# Substitutions in a minibinder against a Streptomyces DUF296 domain-containing protein

The target was a DUF296 domain-containing protein from Streptomyces.

Target sequence: MFSHSHALFVDANGVRGAGHLIPESVVLGAGVRAQLSIATDVQIEVHPDPETEMSLFTPRRIADTGRGEVAGMVCRIRPNVDLVNVIEFLADEQGWAGANVCGQIGSLIGGRLGQPDGSVVEVDGPATEVMFLDGSVRREDGRMRAHLQAHLVDRHGIVHSGRLVPGHNPVAMTYELMLTEAAR

Starting binder sequence: QILAKVTGPGMPLELMIYLINKRYRVMLAYGAYDSGNPRLDELVLDAFAEFVEKAKELEAIEDPDEFIEEITKAFREFLRELKELLDNN

A model of the two together, with the target as the first chain:
Amino acid sequence: MFSHSHALFVDANGVRGAGHLIPESVVLGAGVRAQLSIATDVQIEVHPDPETEMSLFTPRRIADTGRGEVAGMVCRIRPNVDLVNVIEFLADEQGWAGANVCGQIGSLIGGRLGQPDGSVVEVDGPATEVMFLDGSVRREDGRMRAHLQAHLVDRHGIVHSGRLVPGHNPVAMTYELMLTEAAR
Amino acid sequence: QILAKVTGPGMPLELMIYLINKRYRVMLAYGAYDSGNPRLDELVLDAFAEFVEKAKELEAIEDPDEFIEEITKAFREFLRELKELLDNN
Repeated sequence: MFSHSHALFVDANGVRGAGHLIPESVVLGAGVRAQLSIATDVQIEVHPDPETEMSLFTPRRIADTGRGEVAGMVCRIRPNVDLVNVIEFLADEQGWAGANVCGQIGSLIGGRLGQPDGSVVEVDGPATEVMFLDGSVRREDGRMRAHLQAHLVDRHGIVHSGRLVPGHNPVAMTYELMLTEAAR
Repeated sequence: QILAKVTGPGMPLELMIYLINKRYRVMLAYGAYDSGNPRLDELVLDAFAEFVEKAKELEAIEDPDEFIEEITKAFREFLRELKELLDNN
């Protein structure tokens, strides 16, 4: 059945939009979860960006049949914004109890990744590409907190993984996110 | 925009697809798996790669609604194969 949920998106310039999200989740056993998320009311446009002097992907809401409540957002995040902090901010601004990261593409300036043994890996700059981002975003002690695992590719093509250390993972050129509200 | 994501212990699989100029385009495909069983890892990543190649073939579809139907079917087929691989170790 087609969901009537809508994605709200906010880009770095304050533009908002909405789209249909068609969530499909399957538990495959052994702690494996599969997810398909579709935002049908949003397209991506390539625009010259004066700040970076590059042509960048920018979400734009298309005309839709949209009705109903906001269920998610598609955003473009500007340079030098901390990725963890902005995800916390976006979820908190919406008044959500928590959020899911349902989509992402972007780059960071280097990166700092917490490891299971408690150490921190510093990924060599300047730019790293984020290939995978997942984790929880939930309100803890009155504050929105994101606990995110990421895989980054450095300038040498080497993959690094770990927990994004909050405050230490700023966006390089652009970062595009799809977030949905999480029940909790 | 379309995200296909699989998560699990040691399993980050992600495929991002954008709607650009009324056509869907694969923008990011990333997969890794570390189960401790190198043969299983290879089979899972091969299955994911086949799904990604199918998604790229589907870019030829001009109707966005038709693309959504076909990518959903392709994802479900991939999940069926993935489940079988995980069940058989």

All structures here were computed, so read each effect on binding as a prediction rather than a measurement.

Variant 1. The Q1M, E14H, M16V and Y18R variant was predicted to bind the target better than the starting sequence. On binder strand 1, M1 kept the contacts with target A39 and M178 and added V74 and Q104. On strand 2, H14 traded a hydrogen bond to target Q104 for one to the G103 backbone, while V16 stayed against target I105. Binder R18 turned a hydrogen bond with target E176 into a salt bridge and also hydrogen-bonded to Q104. No substitution could be credited alone, and all four were carried forward as the parent sequence.

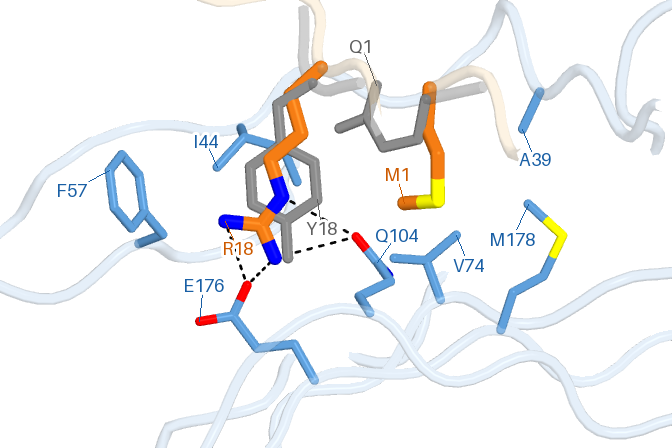
Q1M and Y18R, with old side chains in gray, new ones in orange, and target residues including V74, Q104, E176 and M178 in blue. Here and below, any dashes link polar atoms that lie close in one sampled model; the text goes by what most predictions agree on, which may be fewer bonds.

Variant 2. After R18L, L19F, M27W and K83I, predicted binding deteriorated sharply. The binder could not be placed reliably, leaving its new contacts unknown. Leucine could not reproduce the polar bonds from binder R18 to target Q104 and E176, and tryptophan at 27 may have crowded target F57, but the four effects could not be separated.

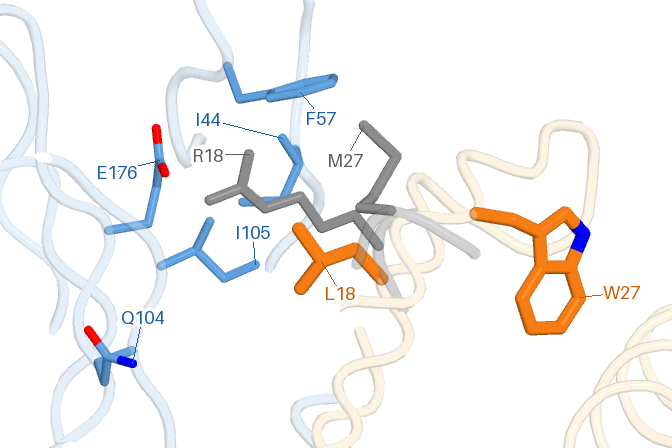
R18L and M27W with target I44, F57, Q104, I105 and E176.

Variant 3. One would expect the K5S variant to bind far more weakly than the parent sequence. From strand 1, lysine had formed a salt bridge with target D134, hydrogen-bonded to the V101 backbone and lain against C102 and F132. Serine kept only the backbone pairing with target Q35, suggesting that lysine's reach and charge both mattered.

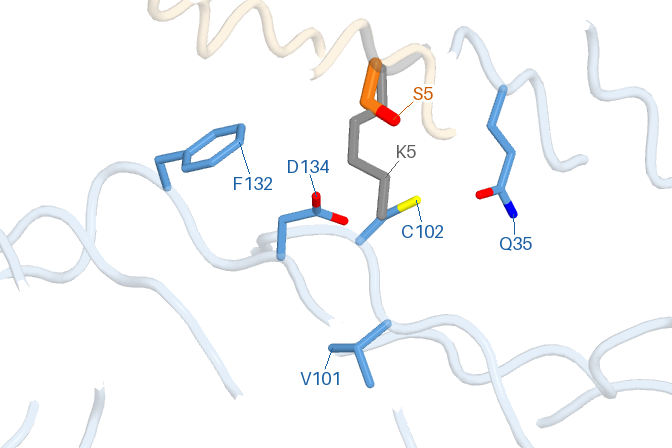
K5S with target Q35, V101, C102, F132 and D134.

Variant 4. Swapping in I2S, H14V, Y30P and L82N left a much weaker predicted binder, with no dependable model of the complex. Binder I2 and L82 had touched target I38 and L28, respectively, and polar replacements probably suited those hydrophobic partners poorly. Valine at 14 could not make histidine's side-chain hydrogen bond, and proline, lacking a backbone NH, may have distorted strand 3. Any of these could have contributed.

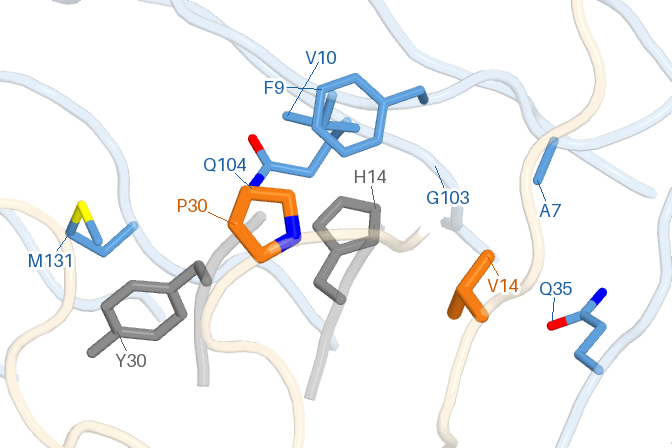
Y30P and H14V with target residues including G103, Q104 and M131.

Variant 5. L28K was expected to weaken the complex greatly. In the parent sequence, this strand 3 leucine rested against target I105. The variant had no trustworthy placement, but a plausible cause was the cost of pulling a charged amine out of water and onto a hydrophobic patch.

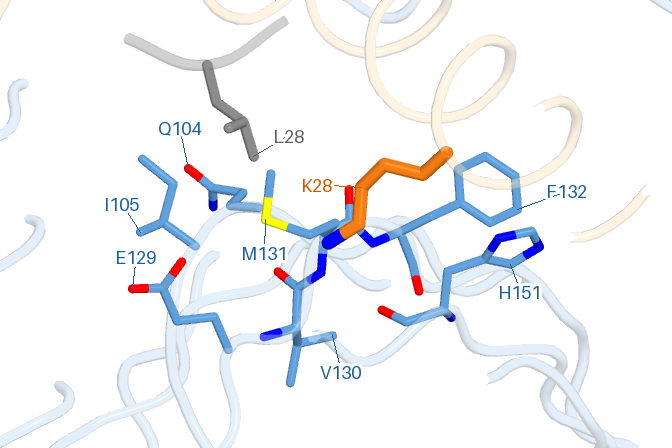
L28K overlaid on the parent pose, with target residues including I105, M131 and F132.

Variant 6. Following V16R, computed affinity decreased steeply relative to the parent sequence. The strand 2 valine had nestled against target Q104 and I105. Arginine still touched target I105 and hydrogen-bonded to the Q104 backbone, but binder L19 lost its backbone pairing with target I44, and binder K5 and L28 lost contact with target F132 and I105, respectively. Despite some gains elsewhere, the long, charged side chain apparently unsettled its surroundings.

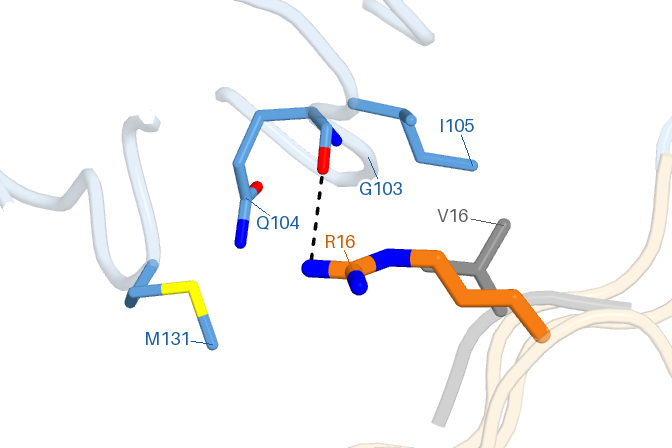
V16R with target G103, Q104, I105 and M131.

Variant 7. The L3V variant bound the target better in the prediction. Valine preserved the strand 1 backbone pairing with target S37 and sat against G103, whereas leucine had touched C102, Q104 and M178. These contacts did not explain the gain, although beta-branched residues such as valine generally favor strands. L3V joined the parent sequence.

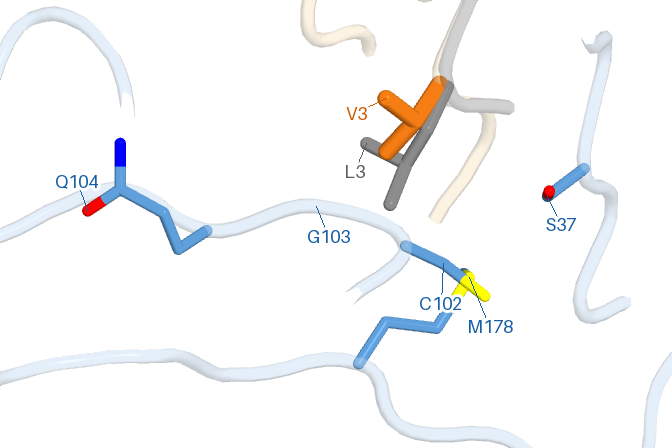
L3V with target S37, C102, G103, Q104 and M178.

Variant 8. Modeled binding after T72F remained comparable. On helix 2, threonine had contacted target L36, and phenylalanine also reached E24 and I38. Touching more of the target brought no clear benefit here, so the parent sequence kept T72.

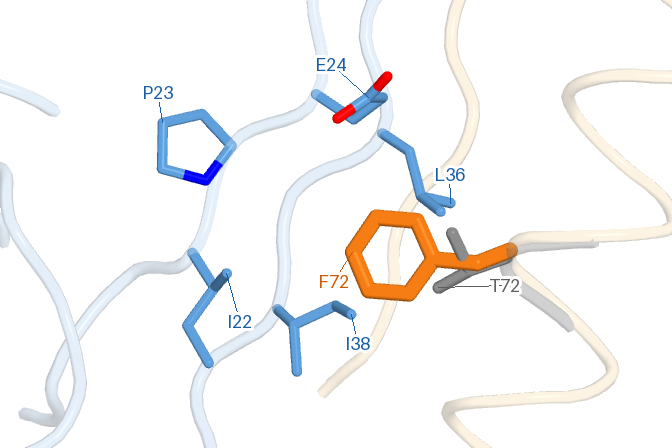
T72F with target residues including E24, L36 and I38.

Variant 9. One would expect the I2L, T7I, P12T and K22A variant to bind much less tightly than the parent sequence. No convincing bound arrangement emerged. Binder I2 had touched target I38, binder T7 and P12 had both met target F132, and loop residue K22 had no consistent partner. The three strand substitutions were therefore likelier causes, though none was tested alone.

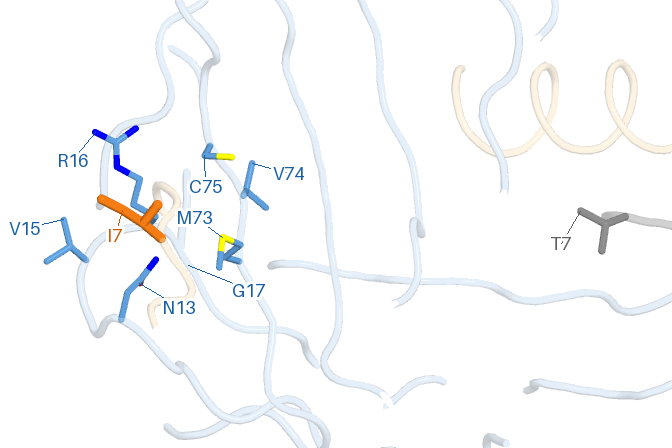
T7I overlaid on the parent pose, with target residues including N13, V15, R16 and V74.

Variant 10. Swapping in Y30E produced a far weaker binder in the model, and its position on the target was uncertain. From strand 3, tyrosine had covered target M131, F132 and H151 and hydrogen-bonded to H151. Glutamate offered a charge in place of a ring, probably a poor match for this largely nonpolar surface. The proline in variant 4 had likewise removed the aromatic ring.

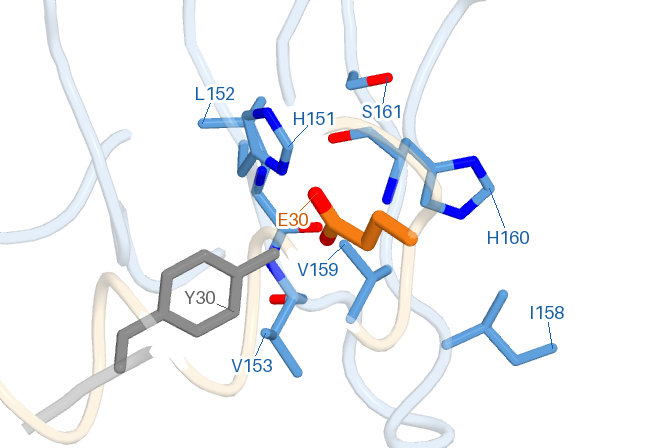
Y30E overlaid on the parent pose, with target residues including H151, V153 and V159.

Variant 11. K5F was expected to weaken the complex. Phenylalanine retained the backbone pairing with target Q35 and the contact with F132, but gave up the D134 salt bridge and the hydrogen bonds to the V101 and L133 backbones. The setback was milder than with serine, suggesting that nonpolar bulk replaced part of lysine's contribution.

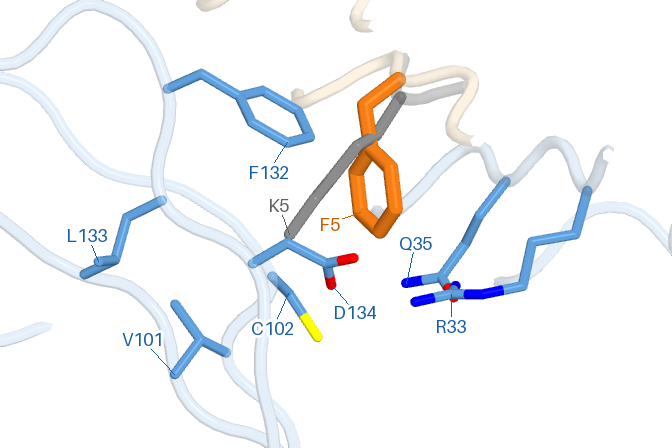
K5F with target residues including Q35, V101, F132, L133 and D134.

Variant 12. Following N21G, predicted affinity was maintained. Neither asparagine nor glycine engaged the target consistently from this binder loop, which may explain the tolerance. Contacts shifted elsewhere, with binder K5 gaining a hydrogen bond to the target C102 backbone and binder M11 leaving target V32. The parent sequence was unchanged.

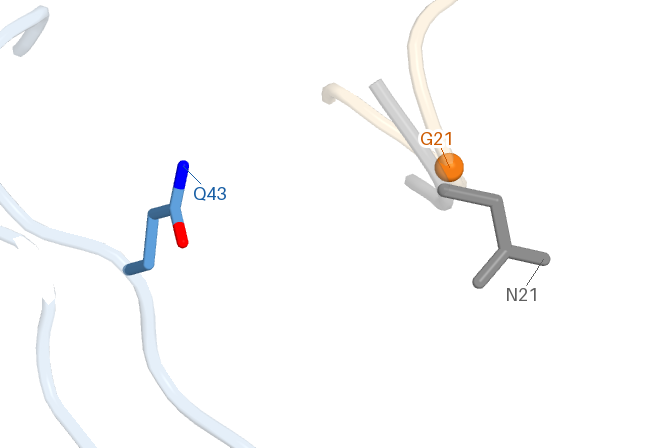
N21G with target Q43.

Variant 13. The R18Y variant was predicted to bind the target better. In the current parent sequence, this strand 2 arginine formed a salt bridge with target E176 but otherwise lay only against I105. Tyrosine spanned target I44, F57, I105 and E176 while hydrogen-bonding to E176, so a ring with a polar tip seemed to suit this mixed site. R18Y was carried forward, restoring the starting residue and showing that a favorable group of substitutions can include one worth undoing later.

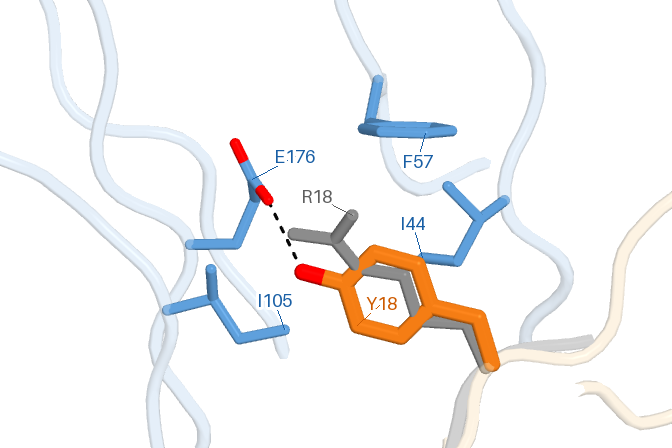
R18Y with target I44, F57, I105 and E176.

Variant 14. Computed binding after V6E deteriorated severely. Valine had sat against target A34, between two strand 1 residues that paired with the target backbone. Without a reliable model of the variant, the cause could only be inferred: glutamate may have forced an unpaired charge into a close, nonpolar contact.

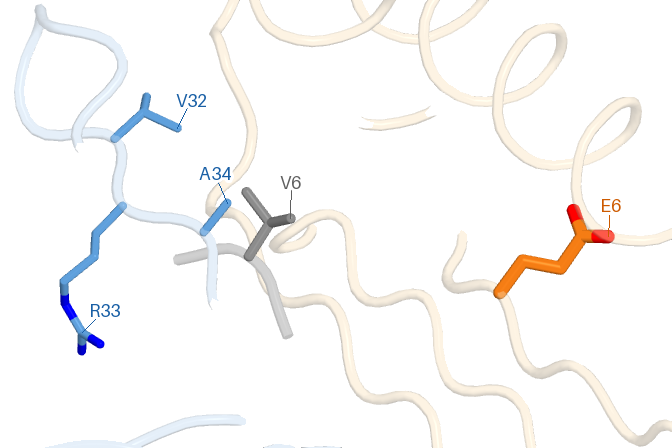
V6E overlaid on the parent pose, with target V32, R33 and A34.

Variant 15. One would expect the L86V variant to bind about as tightly as the parent sequence. Near the end of helix 2, leucine had touched target V32, whereas valine met G29. Binder D65 gained a salt bridge with target R67, and binder T72 lost contact with target L36. The smaller hydrophobic residue appeared tolerated but was not retained.

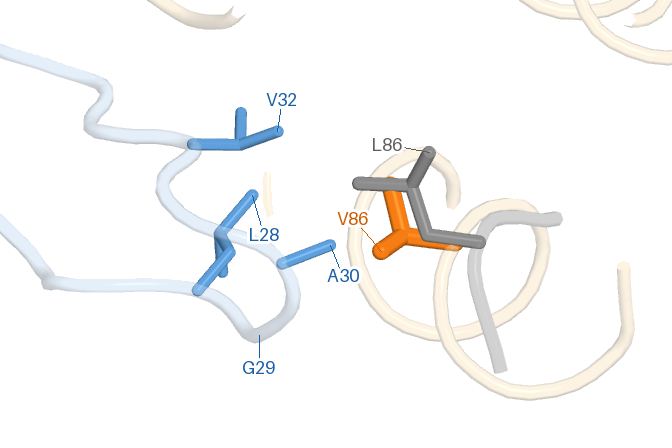
L86V with target L28, G29, A30 and V32.

The best design overall was variant 13, which carried Q1M, L3V, E14H and M16V and was predicted to bind far better than the starting sequence.

Final binder sequence: MIVAKVTGPGMPLHLVIYLINKRYRVMLAYGAYDSGNPRLDELVLDAFAEFVEKAKELEAIEDPDEFIEEITKAFREFLRELKELLDNN

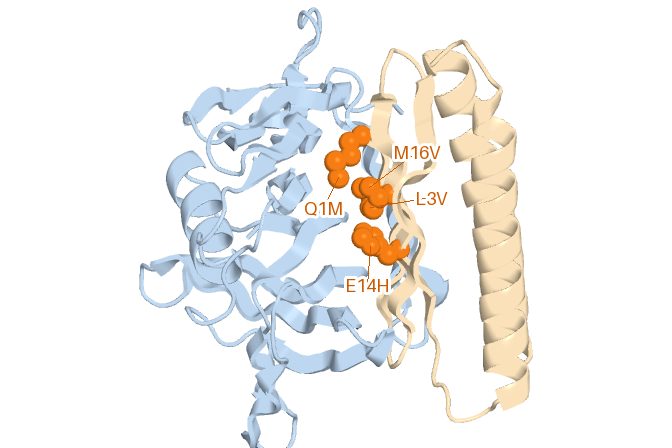
The final complex, with the target in pale blue, the binder in pale orange and side chains that differ from the start as orange spheres.

Against this target, the predictions favored a binder whose first strand paired through positions 1, 3, 5 and 7 with the backbone of target A39, S37, Q35 and R33. Along that strand, they preferred valine at 3, lysine at 5 to reach target D134 and nearby backbone groups, and a nonpolar valine at 6. On the other strands, they favored a compact residue at 16 and leucine at 28 against target I105, tyrosine at 18 among target I44, F57 and E176, and tyrosine at 30 over target M131, F132 and H151. Binder M1 and H14 belonged to the best design, but their individual value was untested.

The predictions disfavored removing the lysine at binder position 5 and every charged replacement tried at 6, 16, 28 and 30. The single substitutions at loop position 21 and helix positions 72 and 86 made little predicted difference.